# Side-chain changes in a minibinder against a Bacteroidaceae protein

The target is a Bacteroidaceae protein annotated as containing a phosphotyrosine protein phosphatase I domain; the sequence used may be just one domain. The site spans several strands and their neighboring loops, facing helices 2 and 3 of an 85-residue binder.

Target sequence: MITEQYVSFGTAKLLKKAGFDEVCATFYSSKEGAPVLLHSRNSELEKKHYSRPTQALAARWLREVHGLNISACFNSNTYKSAVKGWFYMREDTNRNDPDSVYCDIQDYESYEAAFEAGLQKALKLIIKNKEQ

Starting binder sequence: SGDVEEYLAAAEAGELDIVYEAMEAADERDDELKEMIAETKAKIEEGGSEELEEEYEDLKEELRSLRFDYVEMTRAVEAAKEAAQ

Here is the predicted structure of the unmutated complex.
Amino acid sequence: MITEQYVSFGTAKLLKKAGFDEVCATFYSSKEGAPVLLHSRNSELEKKHYSRPTQALAARWLREVHGLNISACFNSNTYKSAVKGWFYMREDTNRNDPDSVYCDIQDYESYEAAFEAGLQKALKLIIKNKEQ
Amino acid sequence: SGDVEEYLAAAEAGELDIVYEAMEAADERDDELKEMIAETKAKIEEGGSEELEEEYEDLKEELRSLRFDYVEMTRAVEAAKEAAQ
């Protein structure tokens, strides 16, 4: 069964810390509990409640607000002997130097796992830059 | 590598066989690099040296560059296919 992919609890925490405040249909009230169905945004939620966007909405926010484009890339589609895997790529559209692109060397078991890792790394960079 | 620009130009010209061969070679090299990285890391854990740690970082950087080139070639092939429709 194919369903929409939502960010993890950990990613939701990073999103709130990074300033994400878009309206979402659900939020996390705890790490282990089911998401709560309530249209809301982070600025309206309790301190330890976190908006739960889809990966797509989180990625769009990163791209439009911070200029960080996240891609999940499939490694090999024509060579059966290769171990198939996914890795993420991050592109900073606001820079024009060699450090504007990063490709992860970690392989992930799925598109969504690679994508989630890319979202988290981008958010950690945003948070780190704000604390400087 | 410096060769990726030639493959991107080949894709724009519709010479896709050359680009597919380069992508296959990159895929094989990706596997080789992952194995070499794992081996070098194991040697470092048994008793590292400055030379081993430098080799480890060089291999990781090579894999990052290879993956960027692979993504660029993939994008060029997709663009060429769309242009041919």

All structures and outcomes here are a model's predictions, not laboratory measurements. Each variant is made from the best design so far and compared with it, and only improvements are carried forward. Mutation positions refer to the binder.

## 1. Position 34

Changing K to E at position 34 is predicted to destabilize the complex greatly. The helix 2 lysine forms a salt bridge with target D107, whereas the variant has no reliable docked structure. Glutamate probably replaces that attraction with repulsion.

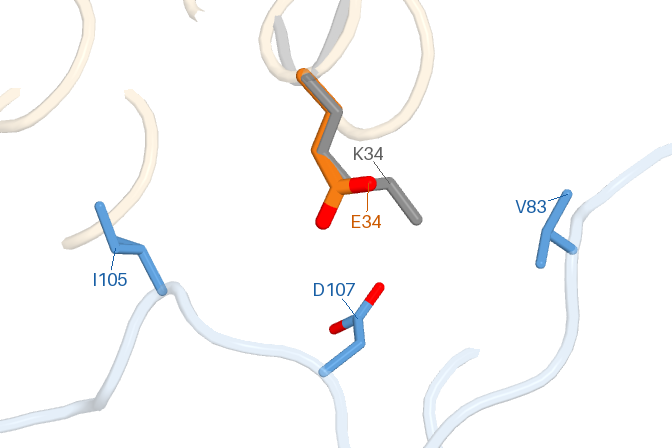
K to E at position 34, overlaid on the earlier pose near target I105 and D107, with the old side chain gray, the new one orange and target residues blue. The close-ups each come from a single predicted structure, whose polar contacts are dashed; the text goes by what most predictions agree on, which may be fewer bonds.

## 2. Position 64

With R to K at position 64, predicted affinity is far lower. The helix 3 arginine rests against target Y102 and I105; with lysine, the model cannot place the binder confidently. Charge is preserved, so arginine's reach or flat guanidinium group may be what matters.

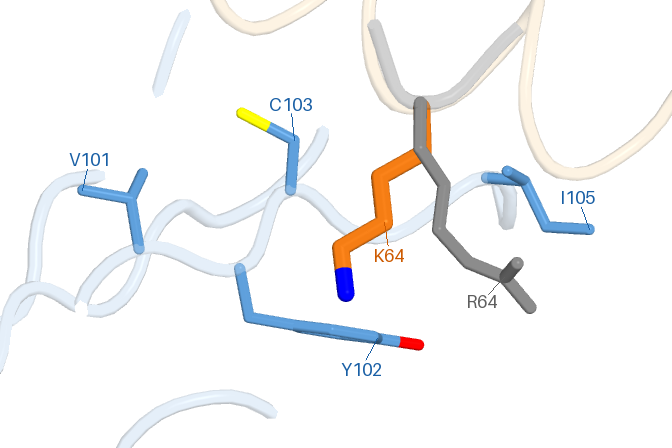
R to K at position 64, overlaid on the earlier pose near target Y102 and I105.

## 3. Position 31

D to V at position 31 makes the modelled interaction stronger, and this variant becomes the best design so far. The helix 2 aspartate only grazes target S81, and valine makes no lasting contact. Contacts do not explain the gain, though shedding a poorly paired charge could help.

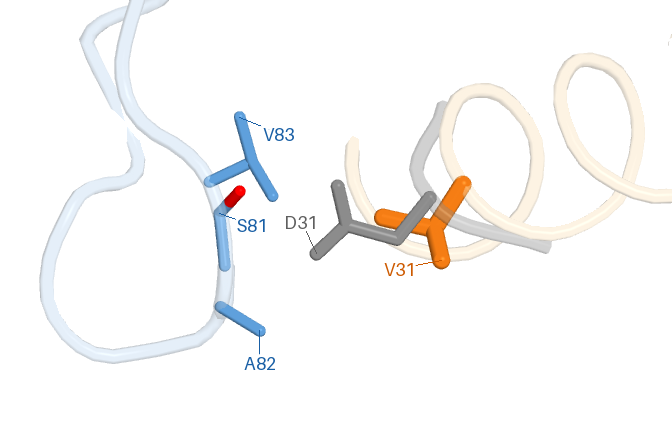
D to V at position 31, near target S81, A82 and V83.

## 4. Position 70

Y to T at position 70 leaves predicted affinity about the same and is not kept. The helix 3 tyrosine hydrogen-bonds to target S76, while the shorter threonine has no consistent partner. That bond appears dispensable.

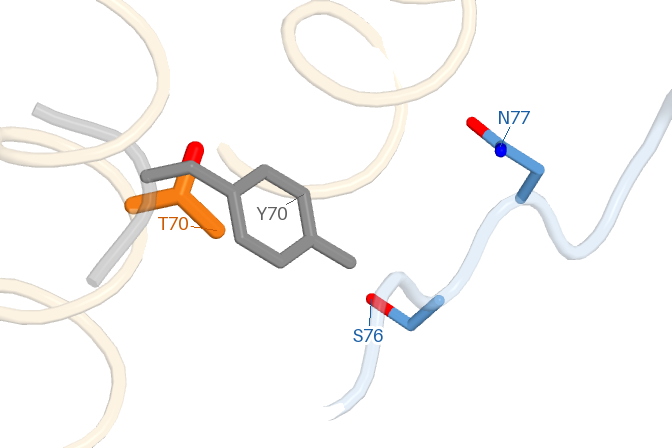
Y to T at position 70, near target S76 and N77.

## 5. Position 34

A variant with K to R at position 34 is predicted to bind more weakly. Both side chains form a salt bridge with target D107, so the pairing does not account for the difference. Lysine's slimmer tip may fit better.

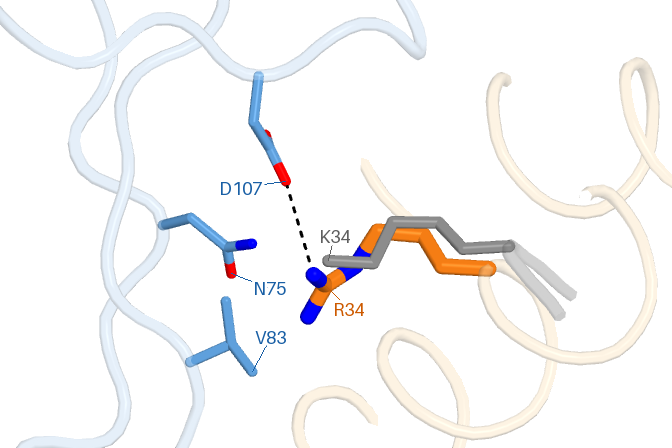
K to R at position 34, near target N75, V83 and D107.

## 6. Positions 28 and 68

Together, E to R at position 28 and F to R at position 68 make the modelled interaction much stronger, and both are carried forward. On helix 2, E28 has no stable contact, but R28 lies against target Y79, a ring that suits arginine's flat, charged tip. On helix 3, F68 touches target M89 and V101; R68 gives up M89, retains V101 and hydrogen-bonds to its backbone.

Elsewhere, binder D27 gains a backbone hydrogen bond with target N77, binder V31 reaches target Y79, and binder V71 loses target C73. Neither mutation can be credited alone.

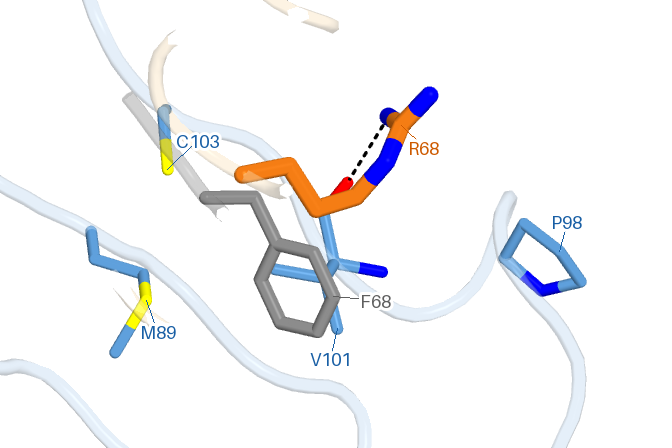
F to R at position 68, near target M89, V101 and C103.

## 7. Position 71

After V to F at position 71, the design is far less likely to bind, by the model. Both helix 3 side chains contact target M89, and binder R64 even gains a hydrogen bond to target Y102. These contacts leave the loss unexplained; the ring may be too bulky against the strands.

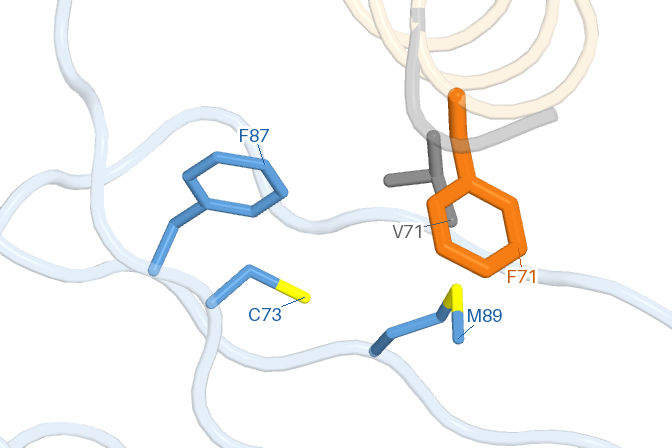
V to F at position 71, near target C73, F87 and M89.

## 8. Positions 27 and 63

The combination of D to Q at position 27 and L to V at position 63 is predicted to stabilize the complex, giving a new best design so far. On helix 2, Q27 preserves aspartate's packing and backbone hydrogen bond with target N77 and adds a hydrogen bond to target S76, plausibly through its longer reach. On helix 3, V63 contacts target I105 as leucine does.

Binder V31 now touches target K80, binder E35 forms a salt bridge with that lysine, and binder K34 hydrogen-bonds to the target I105 backbone. Helix 2 seems better seated, but each mutation's share is unknown.

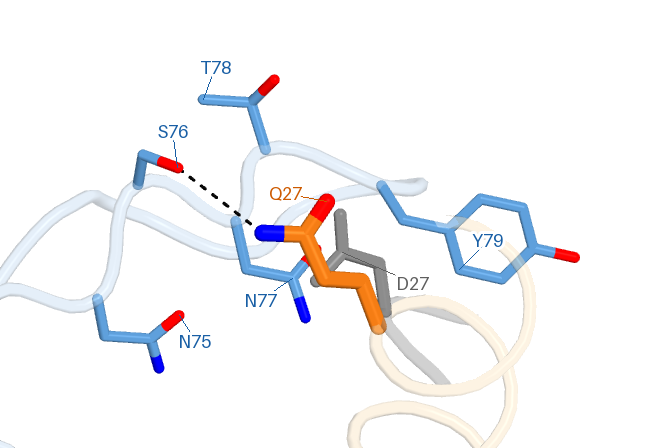
D to Q at position 27, near target S76, N77 and Y79.

## 9. Positions 35 and 60

Predicted affinity is much lower with E to R at position 35 and K to L at position 60. R35 forfeits the salt bridge with target K80, while L60, like lysine, touches target I105. Binder Q27 loses its bond to target S76, and binder V31 shifts from target K80 to A82. The charge reversal facing K80 is a plausible cause, although it is not tested separately.

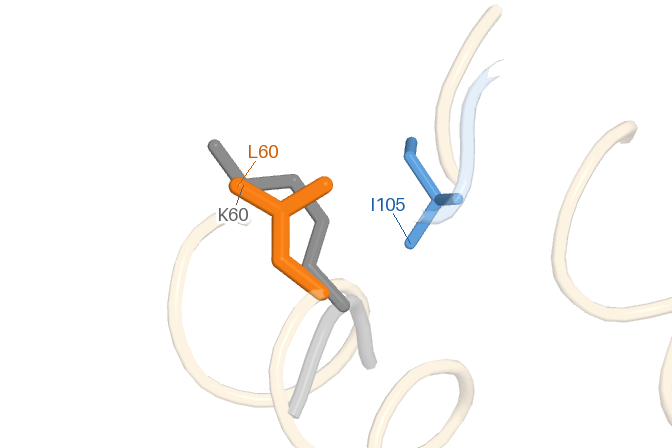
K to L at position 60, beside target I105.

## 10. Positions 27 and 67

Pairing Q to S at position 27 with R to V at position 67 weakens the modelled interaction sharply. No dependable placement emerges. In the best design so far, Q27 engages target S76 and N77. R67, on helix 3, lies against target F87, C103 and I105, hydrogen-bonds to the D104 and I105 backbone, and forms a salt bridge with D107. Valine's side chain cannot supply those polar interactions, though serine may contribute to the loss too.

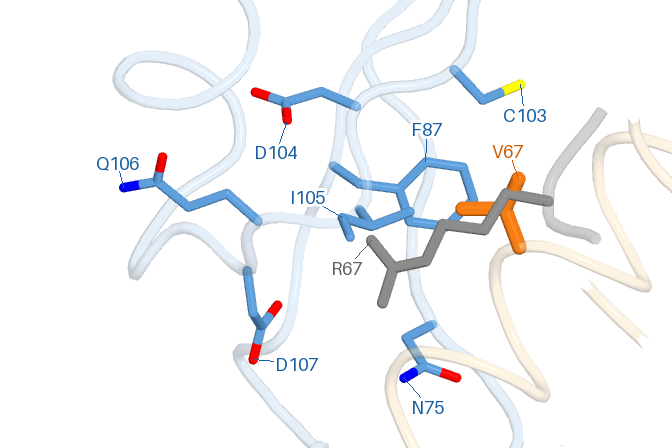
R to V at position 67, near target F87, C103, I105 and D107.

## 11. Positions 27 and 67

With Q to L at position 27 and R to Y at position 67, the binder is predicted to bind far more weakly. Its position is again uncertain. Leucine lacks glutamine's amide for target S76, and tyrosine offers bulk but no charge for target D107. Either could be responsible.

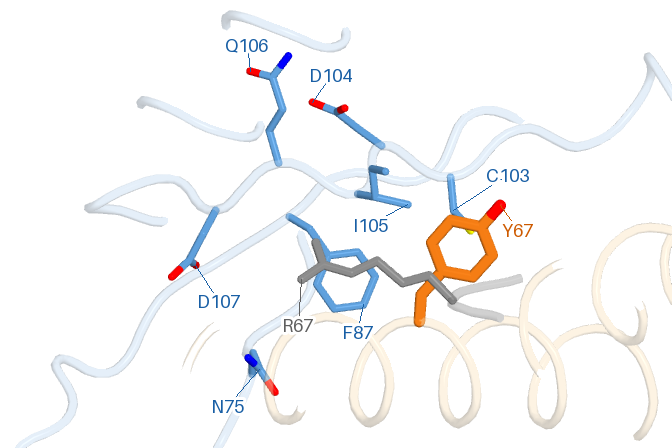
R to Y at position 67, near target F87, C103, I105 and D107.

## 12. Position 28

R to Y at position 28 lowers predicted affinity. Both residues lie against target Y79, so contact alone does not distinguish them. A cation–π attraction, available to arginine but not tyrosine, could explain the preference.

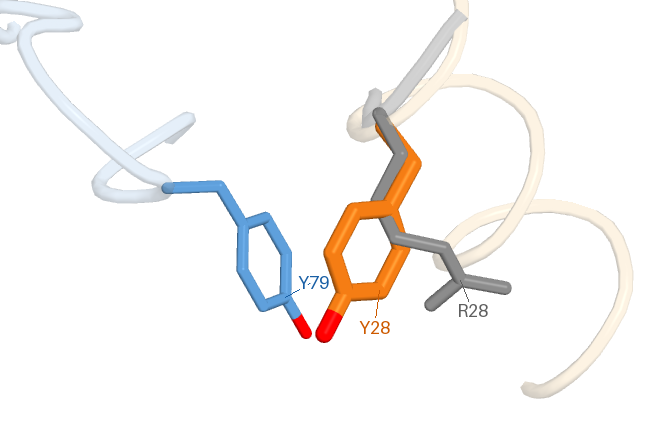
R to Y at position 28, beside target Y79.

## 13. Positions 27 and 34

Combining Q to S at position 27 with K to M at position 34 is predicted to destabilize the complex severely. S27 retains the target N77 contacts but loses S76. M34 merely brushes target I105, lacking lysine's bond to that backbone and its salt bridge with target D107. Binder V31 and E35 both lose target K80, with V31 moving to A82. Helix 2 appears to loosen, through either mutation or both.

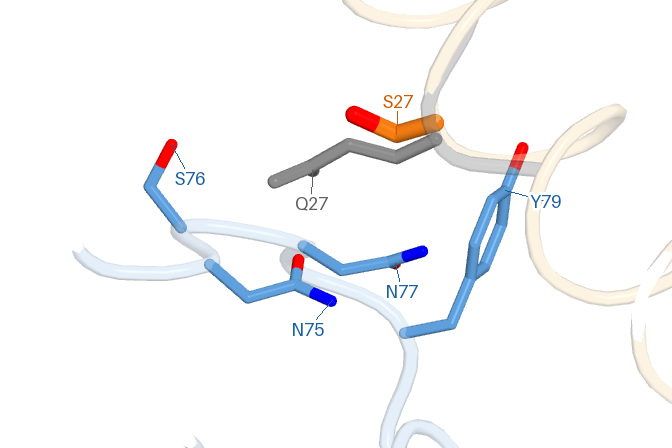
Q to S at position 27, near target S76, N77 and Y79.

## 14. Position 68

The modelled interaction gets weaker with R to M at position 68. Methionine preserves the packing against target V101 and C103 but cannot donate arginine's hydrogen bond to the V101 backbone. That bond, or the positive charge, probably contributes beyond packing.

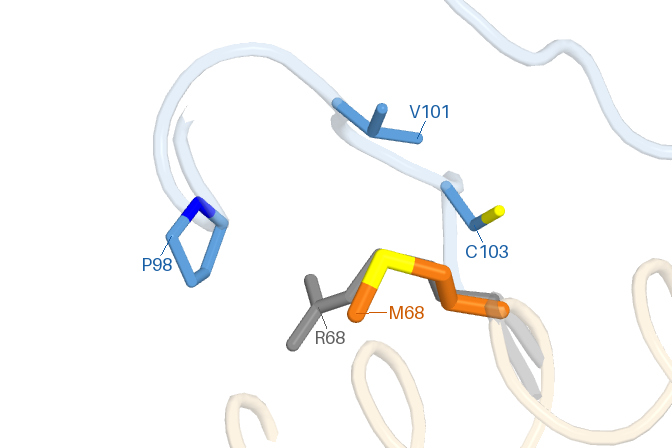
R to M at position 68, near target P98, V101 and C103.

## 15. Position 75

For R to K at position 75, predicted affinity is essentially unchanged, and arginine stays. The helix 3 salt bridge with target E91 dwindles to a glancing contact, suggesting that this close pairing adds little.

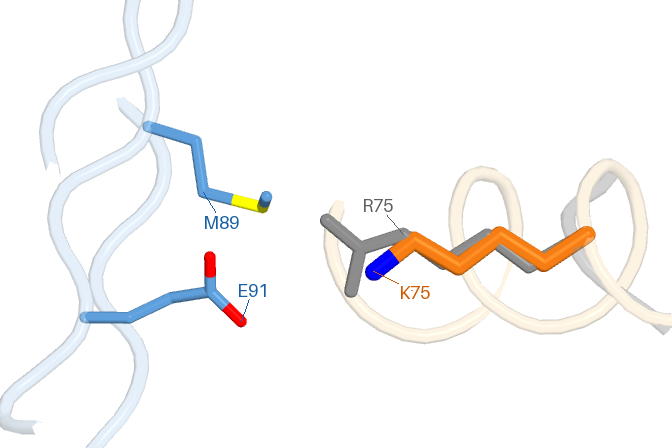
R to K at position 75, near target M89 and E91.

## 16. Positions 64 and 67

R to M at position 64 and R to Q at position 67 together make binding far less likely, by the model. The variant finds no convincing docked arrangement. Methionine cannot reproduce R64's hydrogen bond to target Y102, and the shorter, neutral glutamine cannot form R67's salt bridge with target D107. Their separate costs are unknown.

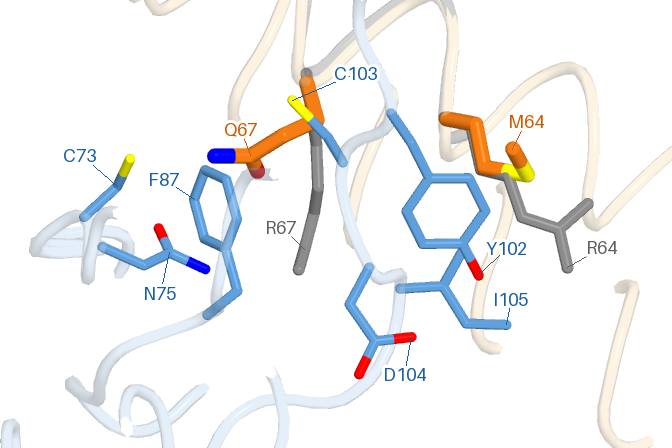
R to M at position 64 and R to Q at position 67, overlaid on the earlier pose near target F87, Y102, C103 and I105.

## 17. Position 67

On its own, R to K at position 67 gives much lower predicted affinity. Yet lysine reproduces arginine's packing, backbone hydrogen bonds and salt bridge with target D107. Binder K34 loses its bond to the target I105 backbone, while binder D30 gains one to target N77. These shifts hardly explain so large a drop; arginine's broader tip may hold the geometry more precisely.

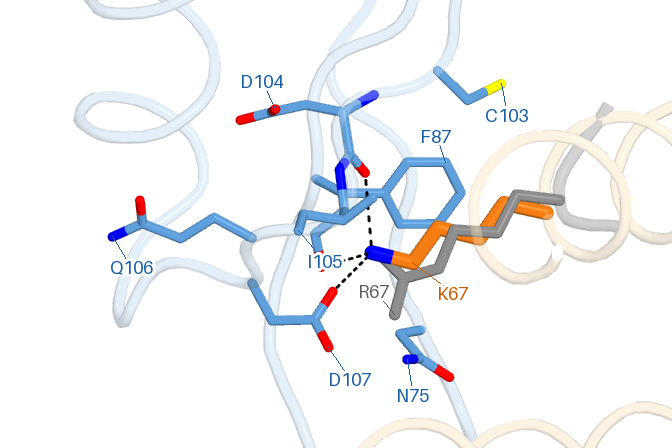
R to K at position 67, near target F87, D104, I105 and D107.

## 18. Positions 31 and 67

V to I at position 31 alongside R to K at position 67 is predicted to weaken binding greatly. I31 loses valine's contacts with target Y79 and K80, while K67 again keeps arginine's partners. Binder E35 loses its salt bridge with target K80, binder D30 approaches the like-charged target D107, and binder Y70 bonds to target S76. K67 alone causes a large predicted loss, so isoleucine's own effect is unclear.

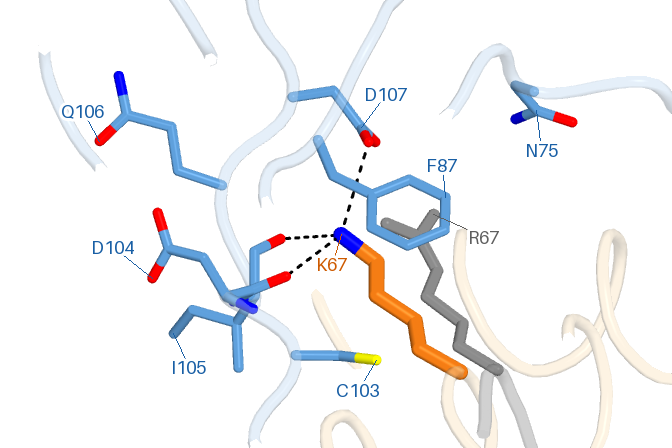
R to K at position 67, near target F87, C103, I105 and D107.

## What the predictions favor

Variant 8 is the best design overall, with a confidently modelled interface and far higher predicted affinity than the start. It carries Q27, R28, V31, V63 and R68.

Final binder sequence: SGDVEEYLAAAEAGELDIVYEAMEAAQRRDVELKEMIAETKAKIEEGGSEELEEEYEDLKEEVRSLRRDYVEMTRAVEAAKEAAQ

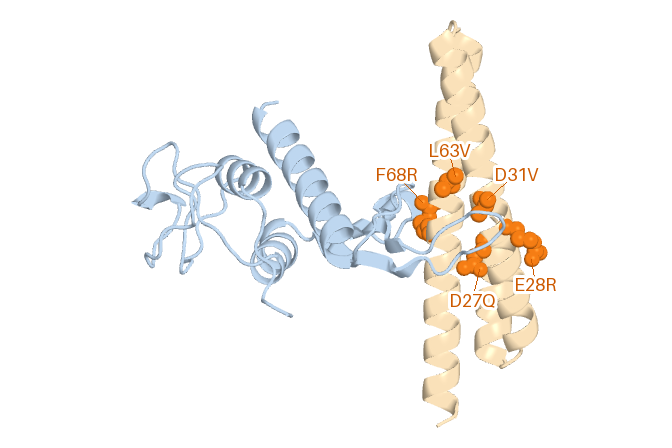
The final complex, with the target pale blue, the binder pale orange and side chains that differ from the start as orange spheres.

On binder helix 3, the predictions favor arginine at position 67, bridging the target's F87 surface, D104–I105 backbone and D107, and at position 64, against target Y102. Lysine is a poor substitute at either. Position 68 favors arginine bonding to the target V101 backbone over methionine, and position 71 favors compact valine over phenylalanine against target M89.

On helix 2, they favor lysine at position 34 for target D107, arginine at 28 against target Y79, and valine over aspartate at 31. Q27 beside target S76 and N77, E35 opposite target K80, and helix 3's V63 against target I105 also fit, although their effects are never isolated. Positions 70 and 75 tolerate the substitutions tried. The main things to avoid are negative charge facing target D107, extra bulk at binder position 71, and swaps that preserve charge but alter shape at binder positions 34, 64 and 67.